The target is a bacterial regulatory protein of the LuxR family, or possibly one domain of it.

Target sequence: MRTIPRGPQAATRAHPAGLTSRQADVLDLLAEGLTNAEIAERLVVSVRTVDHHVSTILGNLGVPSRRHASRLARTLASA

Starting binder, a nanobody numbered sequentially along its chain: QVQLVESGGGLVQAGGSLRLSCAASGRTDDVLLTAWFRQAPGKEREFVAAVLNNGGAKYADSVKGRFTISRDNAKNTVFLQMNSLKPEDTAVYYCAALRGGRSYRDASNYDYWGQGTQVTVSS

Backbone model:
Amino acid sequence: MRTIPRGPQAATRAHPAGLTSRQADVLDLLAEGLTNAEIAERLVVSVRTVDHHVSTILGNLGVPSRRHASRLARTLASA
Amino acid sequence: QVQLVESGGGLVQAGGSLRLSCAASGRTDDVLLTAWFRQAPGKEREFVAAVLNNGGAKYADSVKGRFTISRDNAKNTVFLQMNSLKPEDTAVYYCAALRGGRSYRDASNYDYWGQGTQVTVSS
């Protein structure tokens, strides 16, 4: 039987923190210092959608704030 | 401001198992990840494994498949399950906590350290 990779769950071993591909994109932009409005413009989504992603990312990473998430992103990238 | 206390070390025969614990207390809210390092006599302290707050784990190649790192966030405790132990695993094992920004594999980047627990694997 052939195994075909599926979406973000199949790619979690590719992302150091186990995030989905979209979550990883948002996290990278957070780490660059973009505001939620700037992220929304970059990704062509509503600010409310970005707010939701950020909230979900904080829960998924187990960190209390955007600042913590940004630091974690940099820590994992410099490995 | 973060205290780390290791326990669970000891003497075990090759092929055996041990489970190390690292209890954290104090101001742990800024800790991004917790790791185990080990130091054998005459060697530099080396990375073993790290765990993120969400349970995501990283391992040194030498321990992959034999060691499992995990955490219990309710107890602020990190565990290292060590299976299929070899004499080469003999070392003092240290728990360490990283507040951020820099590589998690480099011991010099870690902000808080425990006192260490001895693991001795006899042949």

The site was largely helical, taking in target Asn60, Leu61 and a stretch from Arg67 to Leu76, with loop residues such as Pro16, Ala17, Gly62, Val63 and Ser78 around it. The nanobody's CDR1 lay against His68, Arg71 and Leu72, CDR2 against Pro16, Ala17, Asn60 to Gly62 and Leu76, and CDR3 along the stretch from Arg71 to Ala79. All structures and binding outcomes here are computer predictions, not measurements. The starting nanobody served as the first lead.

The first design combined Leu32Trp in CDR1 with Ser103Gln in CDR3, and was predicted to be a far poorer binder. Leu32 had nestled against target His68, Arg71 and Leu72, while Ser103 only grazed Thr75, Ser78 and Ala79. The variant could not be placed reliably. An indole may be too large for the leucine's seat, but the two substitutions were not separated.

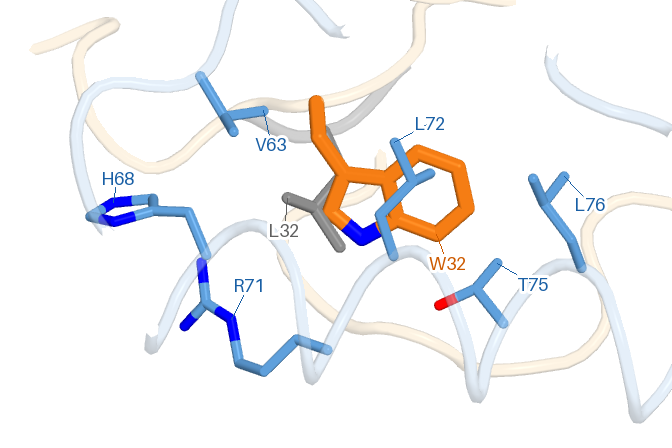
Leu32Trp laid onto the earlier pose near target His68, Arg71 and Leu72, with the old side chain gray, the new one orange and target residues blue. Throughout, dashed lines are the polar contacts of just the one model drawn; the discussion ignores those that don't recur across predictions.

With Leu52Met in CDR2 and Arg99Glu in CDR3, predicted binding improved, and this design became the current lead. Met52 kept the leucine's contacts with target Ala17 and Leu76 and also reached Leu72, as suits a longer, flexible hydrophobic chain. Position 99 hydrogen-bonded to target Arg71 through its backbone both before and after, though glutamate removed a positive charge near that arginine. Either substitution could have supplied the gain.

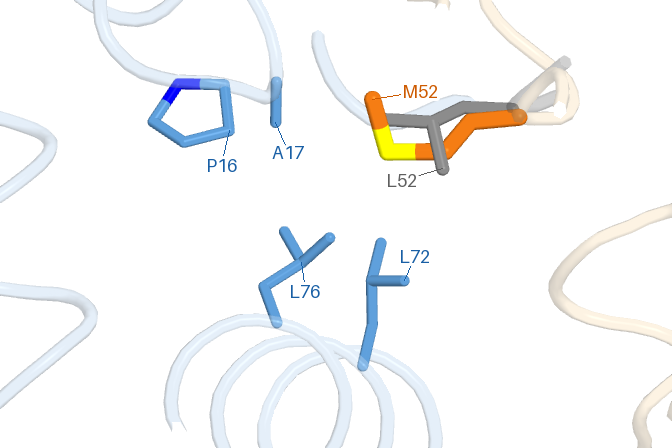
Leu52Met with target Pro16, Ala17, Leu72 and Leu76.

The sequence containing Asn53Leu in CDR2 was modelled as binding more loosely than the current lead. Asn53 had rested on target Gly62 and hydrogen-bonded to its backbone. Leucine cannot make that side-chain bond and only brushed Leu61, Gly62 and Val63, apparently a poor exchange in this background.

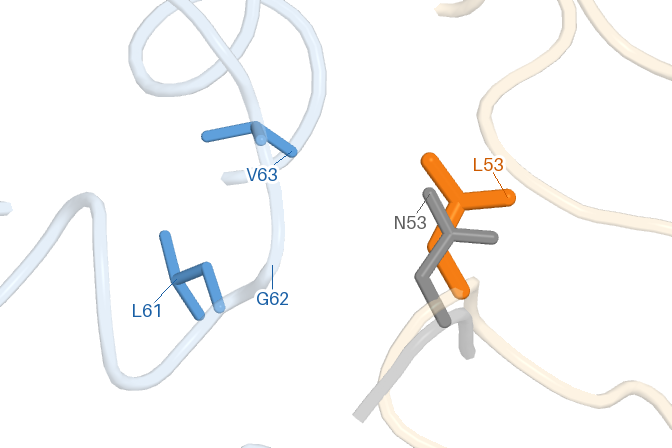
Asn53Leu with target Leu61, Gly62 and Val63.

After Gly101Pro in CDR3, predicted binding was reduced. Glycine had lain lightly against target Arg74, Thr75 and Ser78, whereas proline pressed against Arg71 and Arg74. Binder Leu32 also lost its contact with target His68, so the rigid ring may have shifted how the nanobody sat.

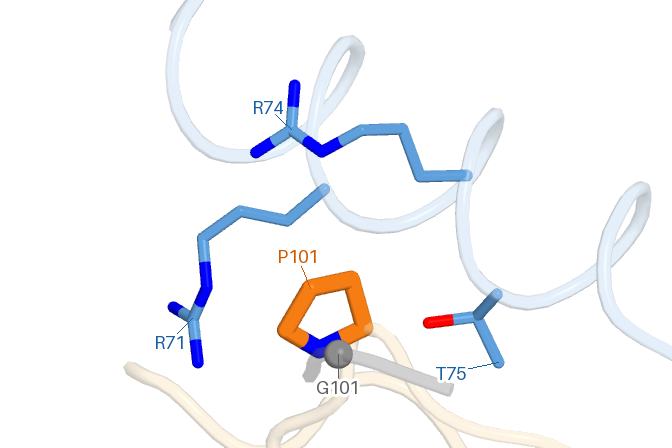
Gly101Pro with target Arg71, Arg74 and Thr75.

Computed affinity following Leu32Trp and Gly56Asp turned out far lower, with no dependable pose. Gly56, in CDR2, had made no steady contact with the target, while Leu32 had lain against His68, Arg71 and Leu72. Tryptophan's bulk at 32 was the likelier cause, being common to this design and the first, though it was never tested alone.

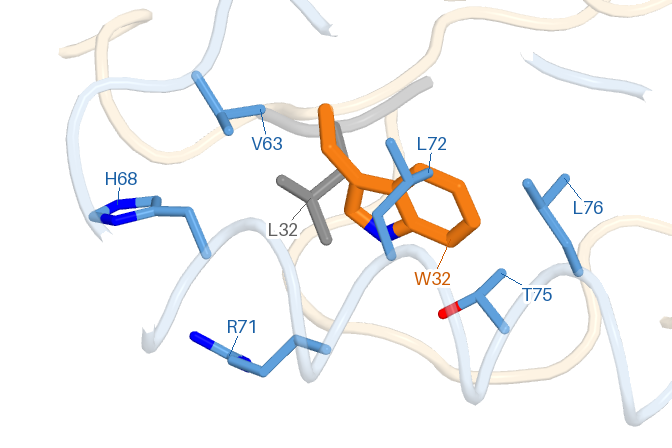
Leu32Trp laid onto the earlier pose near target His68, Arg71 and Leu72.

Once Gly101Tyr was introduced, the modelled interaction weakened sharply, and no credible complex emerged. Glycine had sat close to target Arg74, Thr75 and Ser78 with no side chain to accommodate. A large aromatic ring probably did not fit between the loop and the helix.

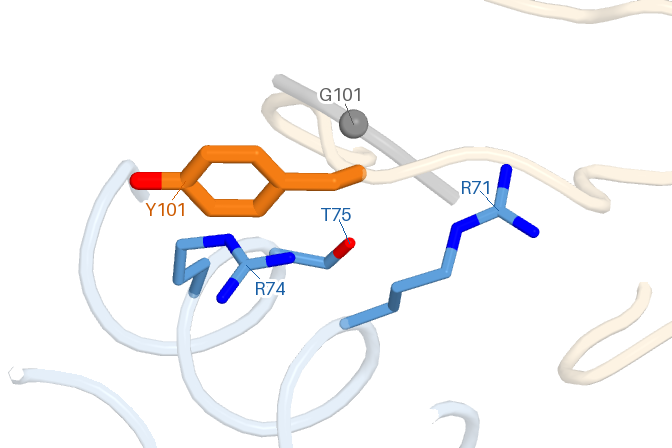
Gly101Tyr laid onto the earlier pose near target Arg71, Arg74 and Thr75.

Lys58Leu in CDR2 made the nanobody a better predicted binder and became part of the current lead. Lysine had leaned on target Pro16. Leucine touched Pro16 and Leu76 only lightly, but binder Met52 now reached Pro16 too. Removing a charge beside this nonpolar patch may have helped the methionine settle into it.

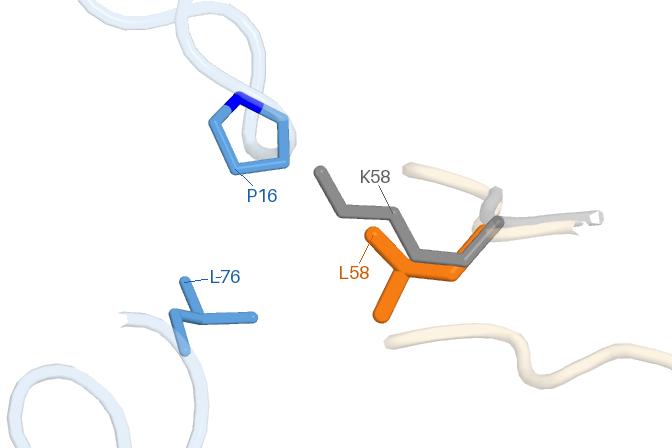
Lys58Leu with target Pro16 and Leu76.

Gly101Ala left expected binding essentially untouched, and was not kept. Where glycine had skimmed target Arg71, Arg74 and Thr75, alanine made firmer contact with both arginines, and binder Leu33 gained contact with target Leu72. There seemed to be room for a methyl group, but no reward for it.

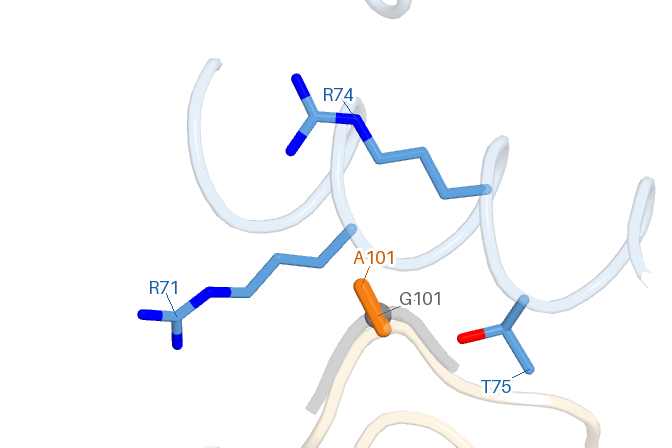
Gly101Ala with target Arg71, Arg74 and Thr75.

Gly101Pro, now on the lead carrying Leu58, was predicted to bind about as tightly as that lead, which stayed in place. Proline again lay against target Arg71 and Arg74, while binder Leu32, Ser103 and Tyr104 lost contact with target His68, Ser78 and Thr75, respectively. Local gains may have offset losses elsewhere, though the contacts did not explain why proline cost less this time.

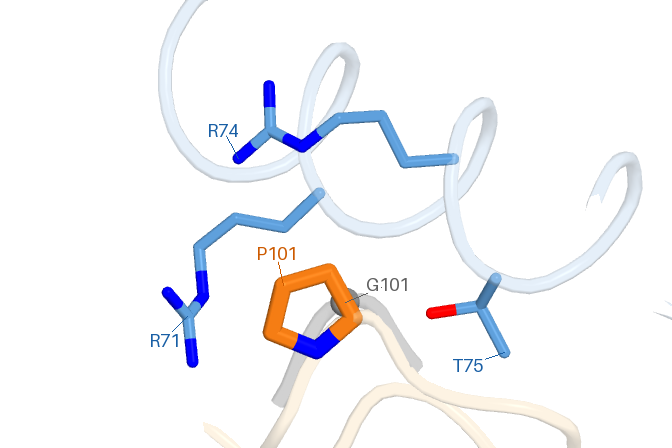
Gly101Pro with target Arg71, Arg74 and Thr75.

With Leu98Val and Tyr104Phe together in CDR3, computed binding was about unchanged, and neither was retained. The shorter valine drew back from target Thr75. Phe104 kept the tyrosine's contact with Thr75, added a backbone hydrogen bond to it and reached Leu76. Backbone bonding to the helix shifted from binder Gly100 to Gly101, and Ser103 left target Ser78. The tyrosine hydroxyl looked dispensable, although opposing effects could have cancelled.

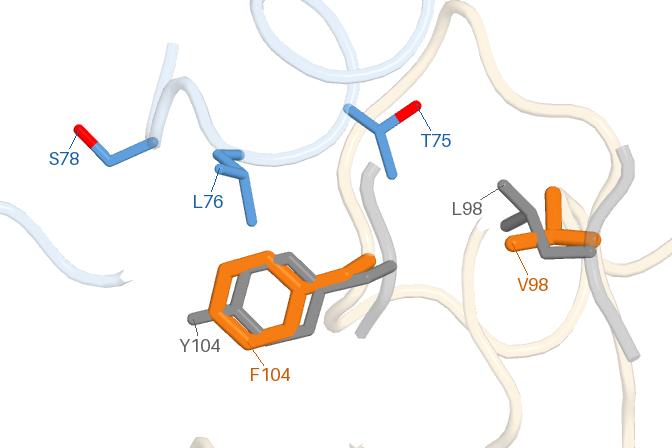
Tyr104Phe and Leu98Val with target Thr75, Leu76 and Ser78.

Predicted affinity following Leu33Asp in CDR1 was far lower, and the binder had no trustworthy placement. Leu33 had made only glancing contact with target Thr75, so lost contact alone hardly explained the drop. A carboxylate may be costly to bury near target Leu72, or the leucine may support the binder's own loops.

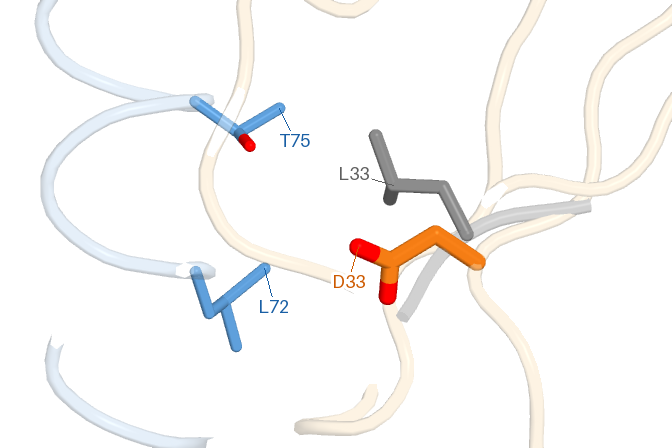
Leu33Asp laid onto the earlier pose near target Leu72 and Thr75.

When Leu58Trp was introduced, the modelled interaction weakened. Tryptophan sat more firmly on target Leu76 than leucine had, but binder Met52 lost Pro16, Leu72 and Leu76 and met Leu61 instead. The large ring seemingly displaced the methionine, a loss not repaid by new contacts from binder Leu33 to target Leu72 and from Gly101 to Thr75.

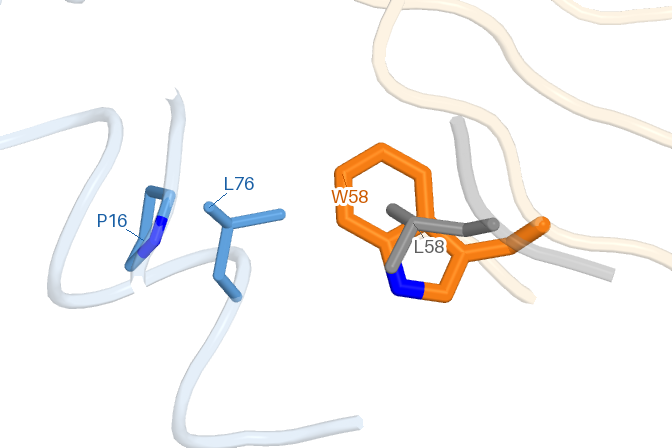
Leu58Trp with target Pro16 and Leu76.

Relative to the current lead, Glu99Trp gave an equivalent predicted binder and was set aside. Glutamate had only grazed target Arg71 in this lead, and Trp99 hydrogen-bonded to it through the backbone. Binder Gly101 gained bonds to Arg71 and Thr75 as Gly100 lost its bond to Thr75. Tolerance of so different a side chain suggested that a negative charge at 99 was not required.

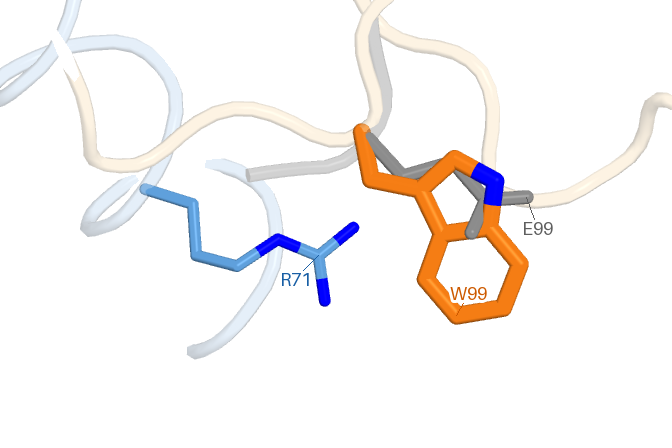
Glu99Trp with target Arg71.

Asn53Trp was expected to compromise binding severely. The hydrogen bond to the backbone of target Gly62 disappeared, tryptophan made only slight contact with Leu61 and Gly62, and binder Leu32 came away from target His68. This turn in the target apparently offered no pocket for a large ring.

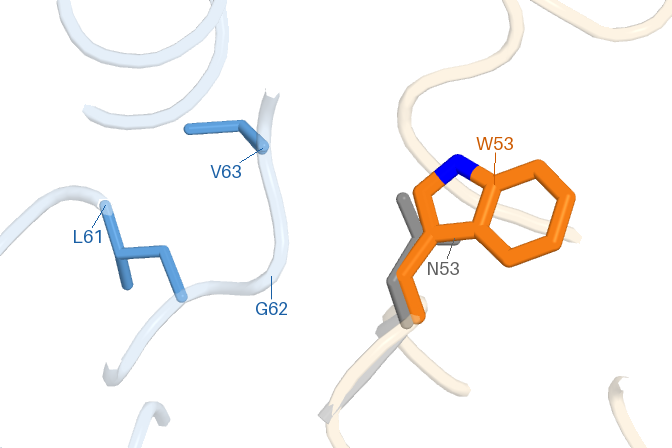
Asn53Trp with target Leu61, Gly62 and Val63.

The sequence containing Asn54Trp in CDR2 bound far more loosely in the prediction, without a convincing pose. Asn54 had hydrogen-bonded to the backbones of target Ala17 and Asn60 while lying against Asn60 and Leu61. Its small amide bridged two separate parts of the target chain, which an indole was unlikely to manage in the same space.

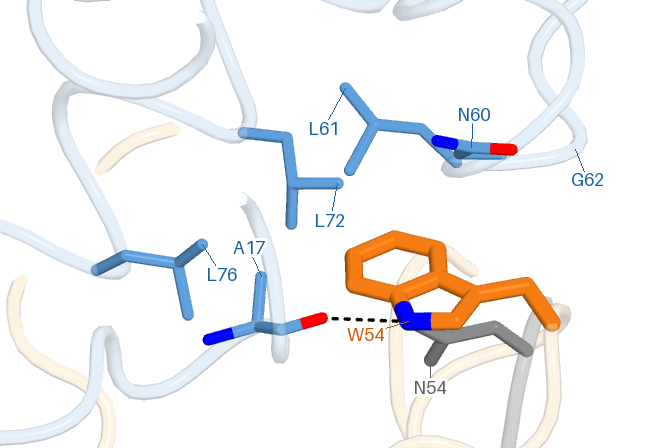
Asn54Trp laid onto the earlier pose near target Ala17, Asn60 and Leu61.

Asn53Leu, revisited with Leu58 present, improved predicted binding and joined the current lead. As before, it gave up the bond to target Gly62 for light contact with Leu61, Gly62 and Val63. This time binder Gly101 gained backbone hydrogen bonds to target Arg71 and Thr75, replacing the bond from Gly100 to Thr75. That rearrangement had also appeared in designs that gained nothing, so it was not a sufficient explanation. The substitution's value evidently depended on its background, which differed only at position 58.

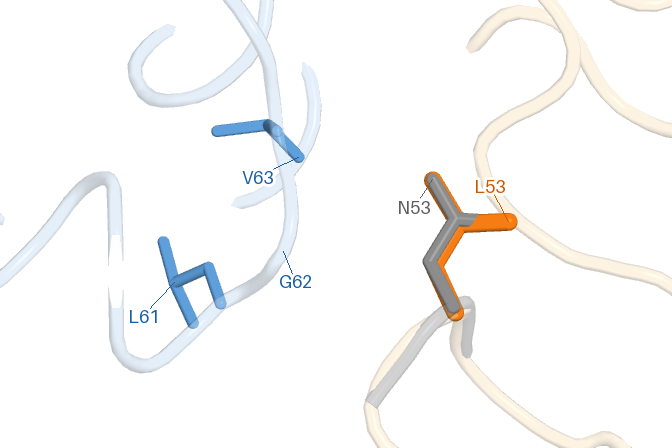
Asn53Leu with target Leu61, Gly62 and Val63.

Computed affinity following Leu53Tyr turned out lower. Tyrosine lay more firmly against target Gly62, and binder Leu33 and Leu98 gained contact with target Thr75, as did Leu58 with Leu76. However, Gly101 lost its hydrogen bonds to Arg71 and Thr75. As with tryptophan, an aromatic ring here may have nudged the binder out of position.

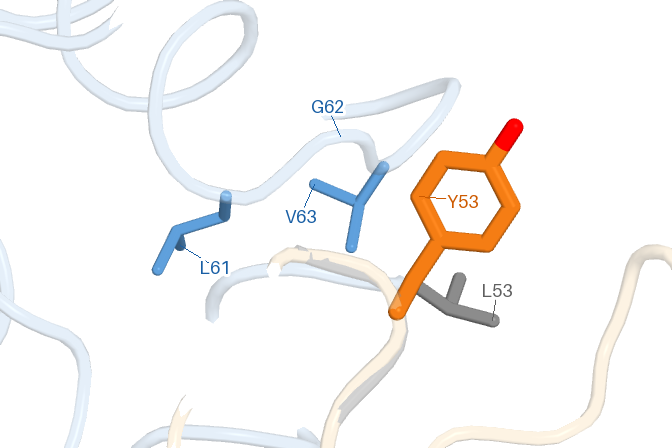
Leu53Tyr with target Leu61, Gly62 and Val63.

Once Leu32Ser and Met52Asn were introduced together, the predicted interaction weakened greatly, leaving no reliable pose. Leu32 had covered target His68, Arg71 and Leu72, and Met52 had spanned Pro16, Ala17, Leu72 and Leu76. Shorter polar side chains probably left this largely nonpolar surface uncovered, though the loss could not be apportioned between them.

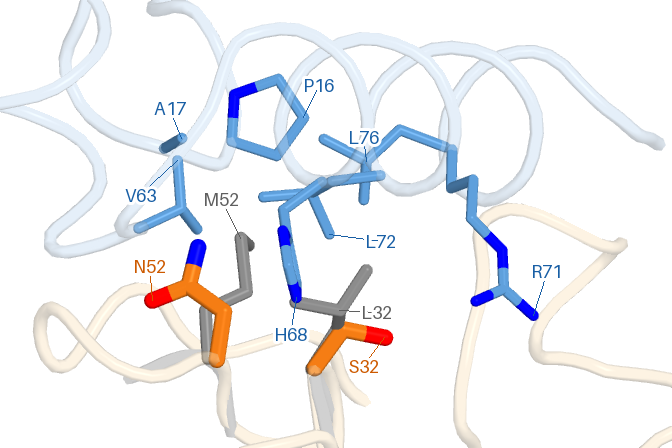
Met52Asn and Leu32Ser laid onto the earlier pose near target Pro16, Ala17, His68, Arg71, Leu72 and Leu76.

Met52Leu with Arg102Gly in CDR3 made a poorer predicted binder. Leu52 kept target Ala17 and Leu76 but no longer reached Pro16 or Leu72. Gly102 lost the backbone hydrogen bond that arginine had made to Thr75, and Gly101 lost its own bonds to the helix, although binder Leu98 gained contact with Thr75. Shorter reach at 52, a floppier CDR3, or both could have been responsible.

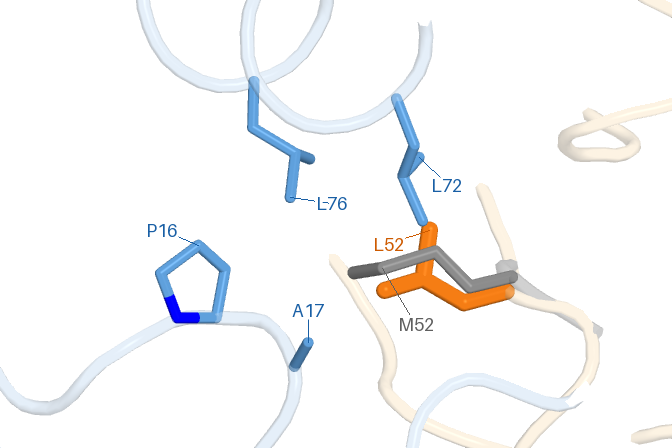
Met52Leu with target Pro16, Ala17, Leu72 and Leu76.

The best design overall carried Leu52Met, Asn53Leu, Lys58Leu and Arg99Glu. It was predicted to bind far better than the starting nanobody, with moderate confidence in the modelled interface.

Final sequence: QVQLVESGGGLVQAGGSLRLSCAASGRTDDVLLTAWFRQAPGKEREFVAAVMLNGGALYADSVKGRFTISRDNAKNTVFLQMNSLKPEDTAVYYCAALEGGRSYRDASNYDYWGQGTQVTVSS

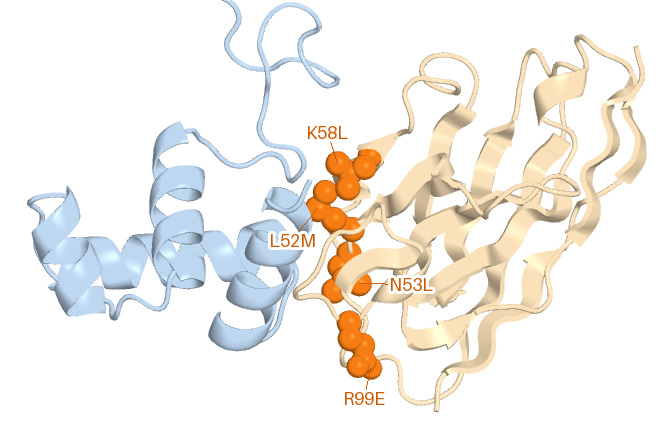
The whole final complex, with the target pale blue, the binder pale orange and side chains that differ from the start as orange spheres.

For this target, the predictions favor medium-sized hydrophobic side chains over its nonpolar patch: binder Leu32 against target His68, Arg71 and Leu72, Met52 across Pro16, Ala17, Leu72 and Leu76, and Leu58 beside Pro16. The case for 32 and 52 rests on paired substitutions. Polar anchoring comes from binder Asp30 to target His68, from the Asn54 amide to the Ala17 and Asn60 backbones, and from the CDR3 backbone at 99, 101 and 102 to Arg71 and Thr75. The modelled CDR3 suits glycine or alanine at 101 and an aromatic ring at 104 over Thr75 and Leu76, while 99 tolerates very different side chains. Leucine at 53 was favored only alongside Leu58.

The predictions argue against large aromatics at binder positions 53, 54, 58 and 101, and probably 32, as well as aspartate at 33 and small polar residues at 32 and 52 together. Extra contact at a substituted position often brought no predicted gain when neighbouring residues lost their hold on the target.